The binder covered a mixed surface on a universal stress protein from Rhodospirillales. Helices of the target presented a hydrophobic patch bordered by acidic side chains, and the site continued across a glutamate-rich region to a strand. The binder was a 63-residue miniprotein of two helices.

Target sequence: MAFKKILCVLCGCGGDEAAVASAFSVARRFEAHVQGLFVSGDPRDAVPMLGEGVSGSLVQQVMDIARKEGAEHATHARACFDAGRVAAGAVPATEGPGPGGVTTSWTEQVGRPEDTVIAFARVADLVVFPHITTTEESQGILMFEAALMAGGKPILVAPPTAPHSIGSHPAVAWNGSIEAARTVGLSMTLLAAADDVHILTAGTGKTATAHGDRLAALLAWHGIHSTPYAVTVGHEPVGAALLRSAAEVGSDLLVMGGYGHSRLREMILGGVTRHVLNQATIPVLMGH

Starting binder: SISELRREAVLAKKLLRYLKKLLSTGDISGEEYQQAVDIIFELFVEIYILKILIKRLEKRSSS

Modelled complex:
Amino acid sequence: MAFKKILCVLCGCGGDEAAVASAFSVARRFEAHVQGLFVSGDPRDAVPMLGEGVSGSLVQQVMDIARKEGAEHATHARACFDAGRVAAGAVPATEGPGPGGVTTSWTEQVGRPEDTVIAFARVADLVVFPHITTTEESQGILMFEAALMAGGKPILVAPPTAPHSIGSHPAVAWNGSIEAARTVGLSMTLLAAADDVHILTAGTGKTATAHGDRLAALLAWHGIHSTPYAVTVGHEPVGAALLRSAAEVGSDLLVMGGYGHSRLREMILGGVTRHVLNQATIPVLMGH
Amino acid sequence: SISELRREAVLAKKLLRYLKKLLSTGDISGEEYQQAVDIIFELFVEIYILKILIKRLEKRSSS
Repeated sequence: MAFKKILCVLCGCGGDEAAVASAFSVARRFEAHVQGLFVSGDPRDAVPMLGEGVSGSLVQQVMDIARKEGAEHATHARACFDAGRVAAGAVPATEGPGPGGVTTSWTEQVGRPEDTVIAFARVADLVVFPHITTTEESQGILMFEAALMAGGKPILVAPPTAPHSIGSHPAVAWNGSIEAARTVGLSMTLLAAADDVHILTAGTGKTATAHGDRLAALLAWHGIHSTPYAVTVGHEPVGAALLRSAAEVGSDLLVMGGYGHSRLREMILGGVTRHVLNQATIPVLMGH
Repeated sequence: SISELRREAVLAKKLLRYLKKLLSTGDISGEEYQQAVDIIFELFVEIYILKILIKRLEKRSSS
């Protein structure tokens, strides 16, 4: 019900297939519309980096290569999306409420990727991204960060390969922060549809147990059965402990807040978020 | 900002890829070939510097 319009962001990359599969898996559960979005950066954006005194012929040749690459990536993303919507039996639609069931549309946009994805995210209920690696800068990272920080909607990050299921057994990473609280609120539709929910809390002391029990009590008001699970953080990074704990409880979805603020009040991805994005093999639902 | 540096790095990497493709086709003149080579070298340096700056800002923000 709350997830009726899903934005599926495609990058023209190897992760697109799993992202499309993930988007349609969620759409089937909620009888939603899936809009595929491919954003081409404007080739002219790189022209200033050529510098002054460069021949017009060189500029034009660079522009021709940029347009060709963009078209190839768009063609690959479209083919990937088309395969996924055929596999899902999705019906084309341009306007809501549509004929019922799972519907679909395709949008290509030329523009600044960050601004474009924010605009589309703000008029969607859920945004799906391909698997994100943070070891190198990419347009995918730019769009993901923009959507998380300014889109105002939950972000589902697909695993590297198509997931077997999404959200039958979610694990909620809970630390009592405002970001975690906002993410639980944004994910309530998915949590209410789950078979069971685990609440991952750091530490084994009475304080961590109380934090987990308070969230479980909130979920109980929504009719959601949940089980607190204490995360032991040994010598490994916190992100690794969260992923290991999710695997231990058999989860098919990790729900977590993305840390968005620096000590200098700049928007950044935190170390836990970066580790999870790089290493997760299950879908990850994030909010800000 | 970190996001502006990341955008600049993405654009620099795109341009680097385009210039490498152009050189591999053999379709450019001797002067344009040398211009492209010089720009490629500058982009390698720029990408490296941007990576360092982003890492430094991320460390200061997370501490």

All structures, and all gains and losses in binding, were computational estimates rather than measurements. Each mutant was made from, and compared with, the best binder so far, called the template.

## Mutant 1

Valine in place of Ala9, glutamine in place of Glu46 and arginine in place of Lys51 were together predicted to favor complex formation. Arg51 formed a salt bridge to target Glu137 that lysine had not, and Val9 lay against the same glutamate, as alanine had. Binder Lys13 also paired with Glu137, while Arg6 let go. Gln46 remained peripheral. The new charge pairs plausibly helped, and all three swaps entered the template.

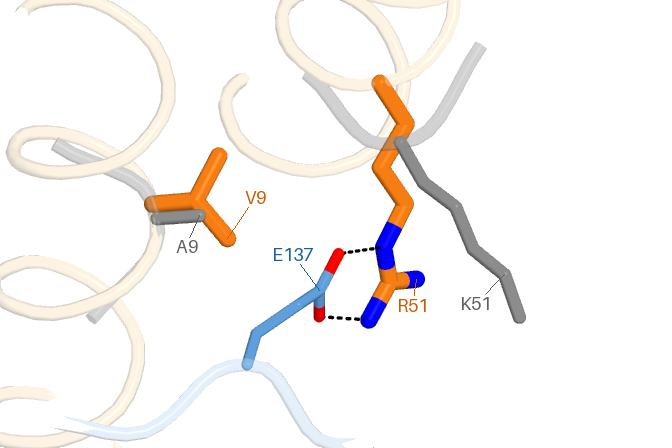
Val9 and Arg51 beside target Glu137, with old side chains gray, new ones orange and target residues blue. In every panel, a dashed line is a polar contact in that particular model; the text counts only contacts that most of the models share.

## Mutant 2

In terms of predicted binding, aspartate in place of Tyr18 with glutamine in place of Leu19 was a large step backward. The tyrosine, on the first helix, had covered target Val62, Ile65, Ala66 and Glu69, whereas Leu19 only grazed the surface. The mutant could not be placed reliably, but a charge on that largely nonpolar patch was a likely liability.

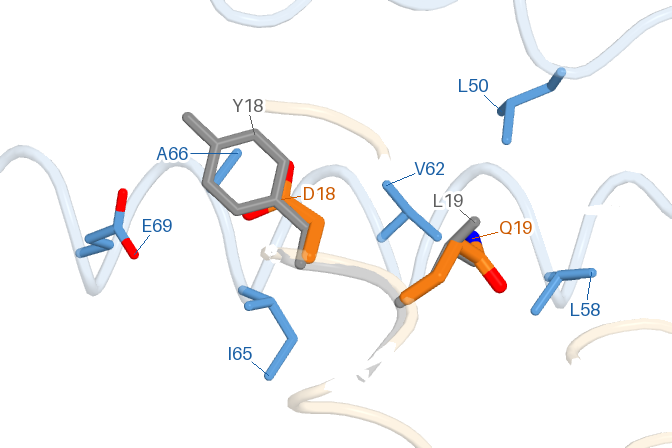
Asp18 and Gln19, laid onto the template's pose, near target Leu50, Val62, Ile65 and Glu69.

## Mutant 3

With valine in place of Leu15 and tyrosine in place of Gln35, the modelled binder probably bound worse. Val15 kept target Met49 but exchanged Leu50 for Ala46. Tyr35 made more extensive contact than glutamine, hydrogen-bonding to the target backbone at Leu50, Gly53 and Val54. Binder Glu8 and Ala12 left Met49, however, suggesting that weaker packing along the first helix outweighed this.

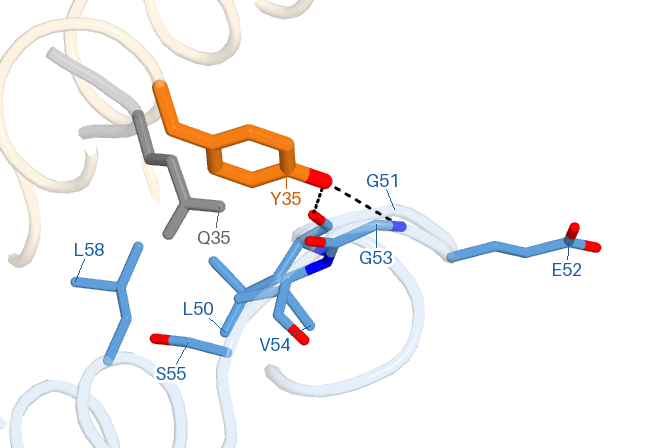
Tyr35 beside target Leu50, Gly53, Val54 and Leu58.

## Mutant 4

Once tyrosine was put in place of Arg7, histidine in place of Lys14 and lysine in place of Ser61, the predicted interaction was severely undermined. Tyr7 hydrogen-bonded to target Asp45 but gave up arginine's salt bridge to target Glu114. His14 lost the hydrogen bond to target Gln139, and Lys61 found no lasting partner. Either lost bond could have contributed.

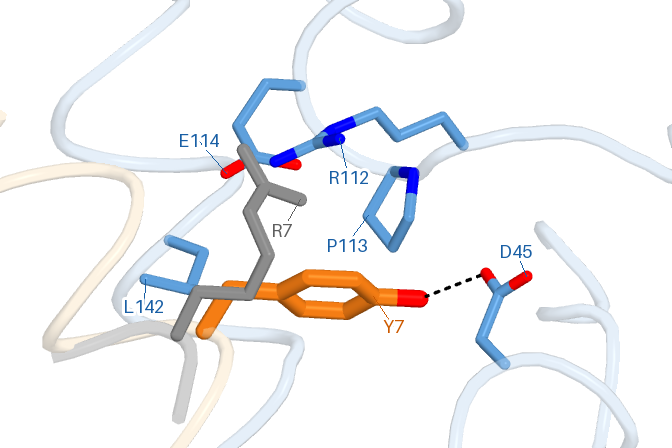
Tyr7 among target Asp45, Arg112, Glu114 and Leu142.

## Mutant 5

Threonine in place of Lys14, tryptophan in place of Leu15, glycine in place of Asp27 and threonine in place of Glu58 were expected to disfavor complex formation. Trp15 reached target Val47, Pro48, Val59 and Val62 but left Met49, perhaps because the ring was too large for leucine's niche. Thr14 lost target Gln139. The other two positions had been marginal.

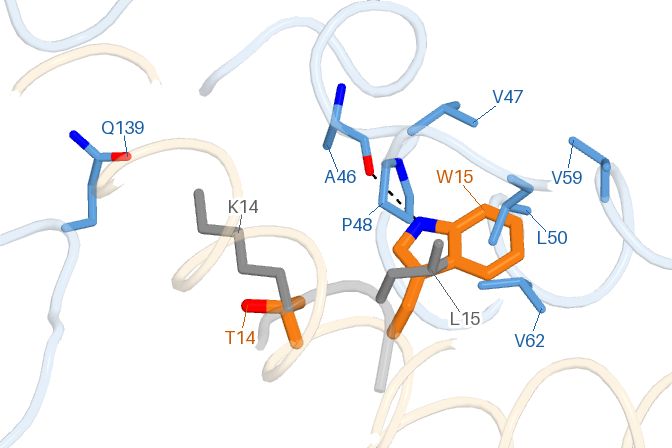
Trp15 and Thr14 with target Val47, Pro48, Leu50, Val62 and Gln139.

## Mutant 6

For computed binding, aspartate in place of Leu11 with threonine in place of Glu58 was a major setback. No dependable binding geometry emerged. Leu11 had rested on target Asp45 and Met49, so aspartate would presumably have removed hydrophobic contact while bringing two negative charges together. Glu58 had only brushed target Arg274.

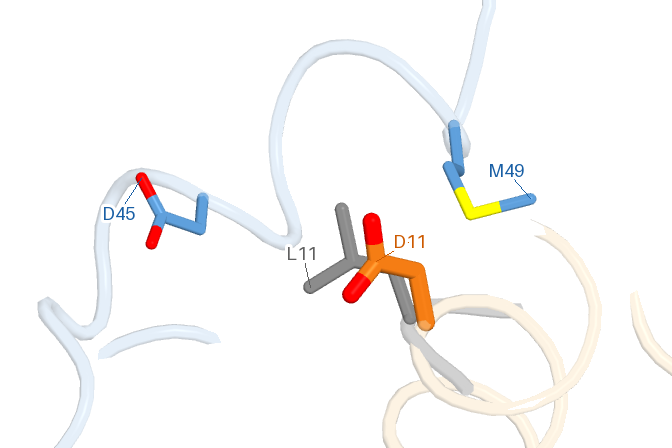
Asp11 near target Asp45 and Met49.

## Mutant 7

The mutant with aspartate in place of Tyr18 and arginine in place of Lys21 was predicted to bind far worse. Asp18 still touched target Ile65 and Ala66, but lost Val62 and sat near the like charge of Glu69. Arg21 bridged to target Glu72 while approaching the positive Lys68. This second large loss with Asp18 pointed to the tyrosine's importance, although the swap was never made alone.

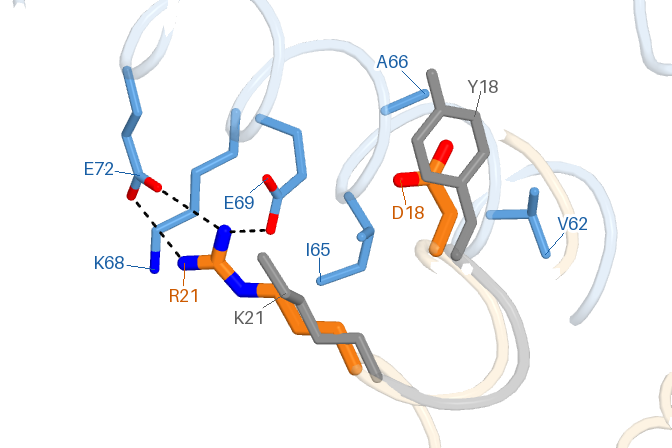
Asp18 and Arg21 facing target Val62, Ile65, Lys68, Glu69 and Glu72.

## Mutant 8

With methionine in place of Val10, glutamate in place of Ala12 and arginine in place of Lys14, the modelled interaction was weakened. Met10 added target Glu137 and Gln139 to valine's contacts with Ser138 and Leu142, and Glu12 stayed on target Met49. Arg14 lost lysine's hydrogen bond, however, and binder Lys13 lost its salt bridge to Glu137. The extra bulk may have disturbed these polar contacts.

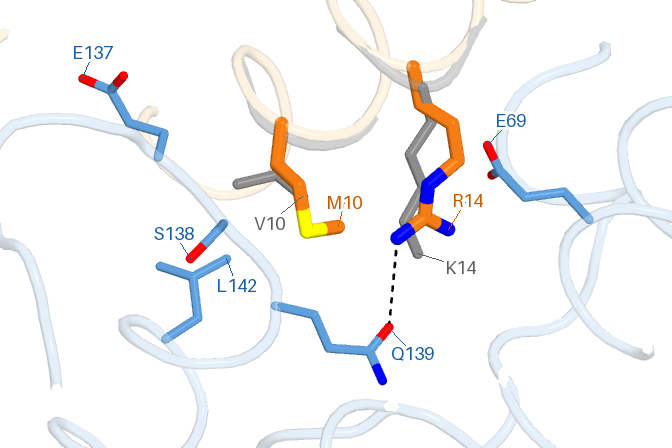
Met10 and Arg14 near target Glu137, Ser138, Gln139 and Leu142.

## Mutant 9

Leucine in place of Ile2, alanine in place of both Val9 and Leu19, and lysine in place of Arg51 were predicted to disfavor the complex strongly. The reversions at 9 and 51 removed both contacts with target Glu137, and binder Lys13 lost its bridge there too. Positions 2 and 19 had little contact before or after, making the Glu137 cluster the likelier explanation.

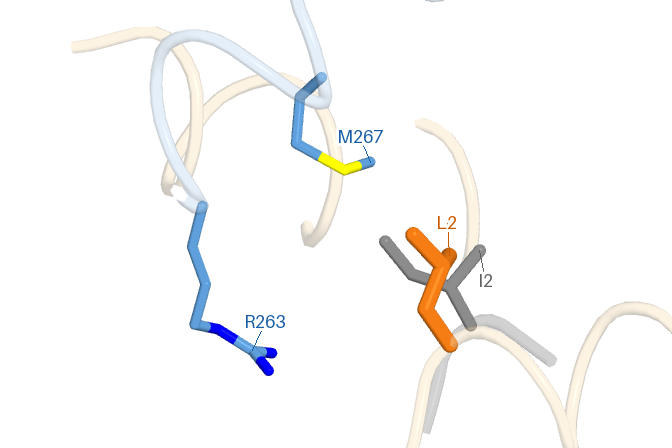
Leu2 near target Arg263 and Met267.

## Mutant 10

In predicted binding, alanine in place of Ile2, isoleucine in place of Arg7 and valine in place of Ile39 fell far behind the template. The mutant's position on the target was uncertain. Isoleucine could not have reproduced the salt bridge from Arg7 to target Glu114, a possible cause. Ile39 had lain on target Leu50 and Val54, while Ile2 had no stable partner.

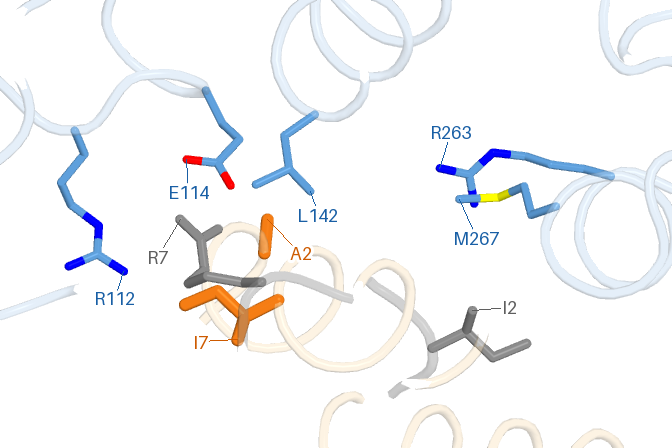
Ile7 and Ala2 with target Arg112, Glu114, Leu142 and Met267.

## Mutant 11

Carrying isoleucine in place of Leu11 and leucine in place of Ile28, the modelled mutant probably bound better. Ile11 retained target Asp45 and Met49 and added Ala46, while binder Leu43 and Leu22 gained target Met49 and Val62, respectively. Leu28, in the binder's loop, stayed at the fringe. Isoleucine's branching near the backbone may have suited this hydrophobic patch, and both swaps joined the template.

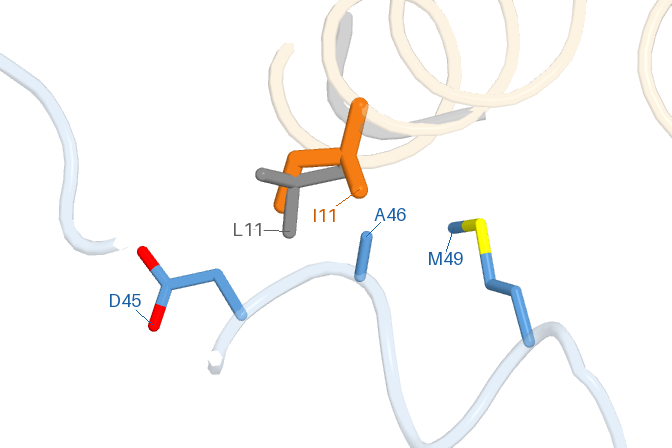
Ile11 against target Asp45, Ala46 and Met49.

## Mutant 12

Once glycine stood in place of Ser1 and methionine in place of Lys21, the computed interaction was greatly weakened. Met21 lay on target Ile65 as lysine had, and Gly1 lost only a glancing contact with target Glu266. The contacts did not explain so large a loss.

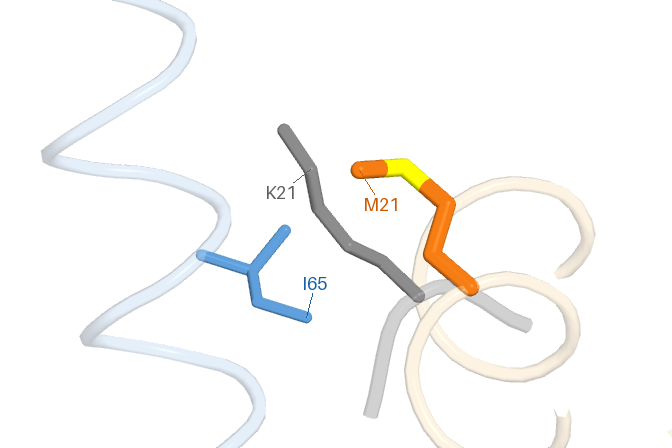
Met21 against target Ile65.

## Mutant 13

Alanine in place of Val10, phenylalanine in place of Leu15, valine in place of Ile39 and asparagine in place of Ser63 were expected to disfavor complex formation heavily. Ala10 no longer reached target Ser138 or Leu142. Phe15, like tryptophan, moved toward target Val47 and Pro48, and target Met49 lost binder residues 8, 11 and 15, suggesting a displaced first helix. Val39 traded target Leu50 for Val54, and Asn63 made no lasting contact.

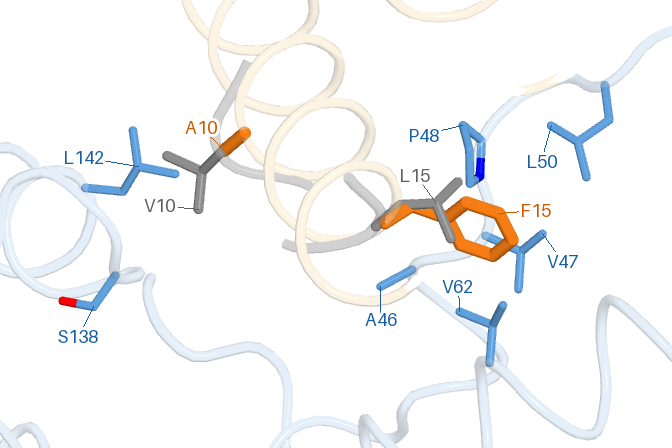
Phe15 and Ala10 with target Val47, Pro48, Leu50, Ser138 and Leu142.

## Mutant 14

As modelled, leucine in place of Ile11, isoleucine in place of Arg17, phenylalanine in place of Leu43 and asparagine in place of Arg51 were a large step backward for binding. Removing the arginines broke salt bridges to target Glu69 and Glu137. Leu11 lost target Asp45 and Ala46, though both it and Phe43 still touched Met49. The cost was plausibly shared between lost charge pairs and reduced packing.

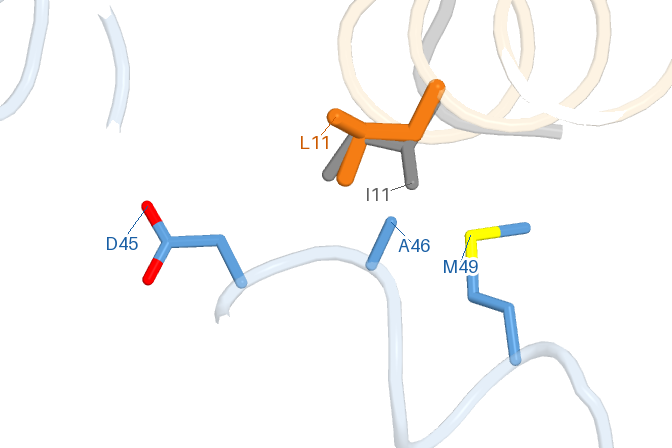
Leu11 beside target Asp45, Ala46 and Met49.

## Mutant 15

The mutant with alanine in place of both Ser3 and Ile39, arginine in place of Glu8 and leucine in place of Ser61 was predicted to bind better. Near the end of the second helix, Leu61 spread across target Arg263, Glu266 and Ile268, where serine had rested only on Ile268. Arg8 kept target Met49, Ala3 skimmed Glu266, and Ala39 largely withdrew from target Leu50. Broader packing on the strand was a plausible source of the gain, and all four swaps were retained.

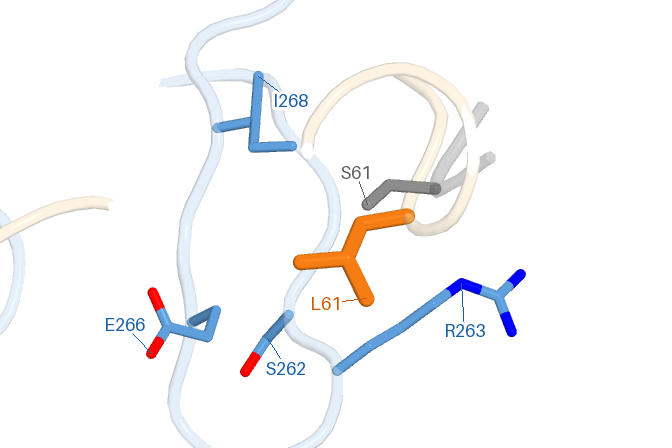
Leu61 beside target Arg263, Glu266 and Ile268.

## The final binder and its site

Mutant 15 was the best design overall, with a confidently modelled interface and far better predicted binding than the start. It combined the swaps of mutants 1, 11 and 15.

Final binder: SIAELRRRVVIAKKLLRYLKKLLSTGDLSGEEYQQAVDAIFELFVQIYILRILIKRLEKRLSS

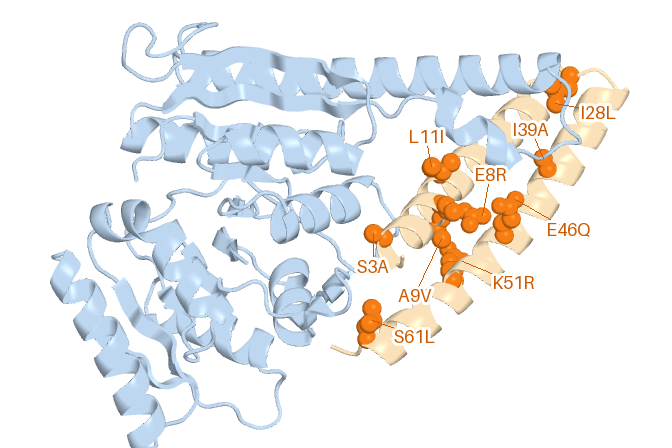
The final complex, with the target pale blue, the binder pale orange and side chains that differ from the start as orange spheres.

Because swaps always came in groups, preferences at single positions remained inferences. The predictions favored a first helix anchored by medium-sized aliphatic side chains: Ile11 and Leu15 on target Ala46, Met49 and Leu50, and Val10 on target Ser138 and Leu142. Binder Tyr18 supplied a ring for target Val62 and Ile65 and a hydrogen bond to Glu69, while Leu61 extended the interface onto the strand.

Around this core, the predictions favored positive side chains facing the target's glutamates: Arg7 for Glu114, Arg17 for Glu69, and Lys13 and Arg51 for Glu137. Position 39 tolerated a small residue. They argued against aspartate at 11 or 18, aromatic rings or valine at 15, and removal of the salt-bridging arginines. Lys14 and Lys21 also seemed best retained, although the contacts gave less clear reasons.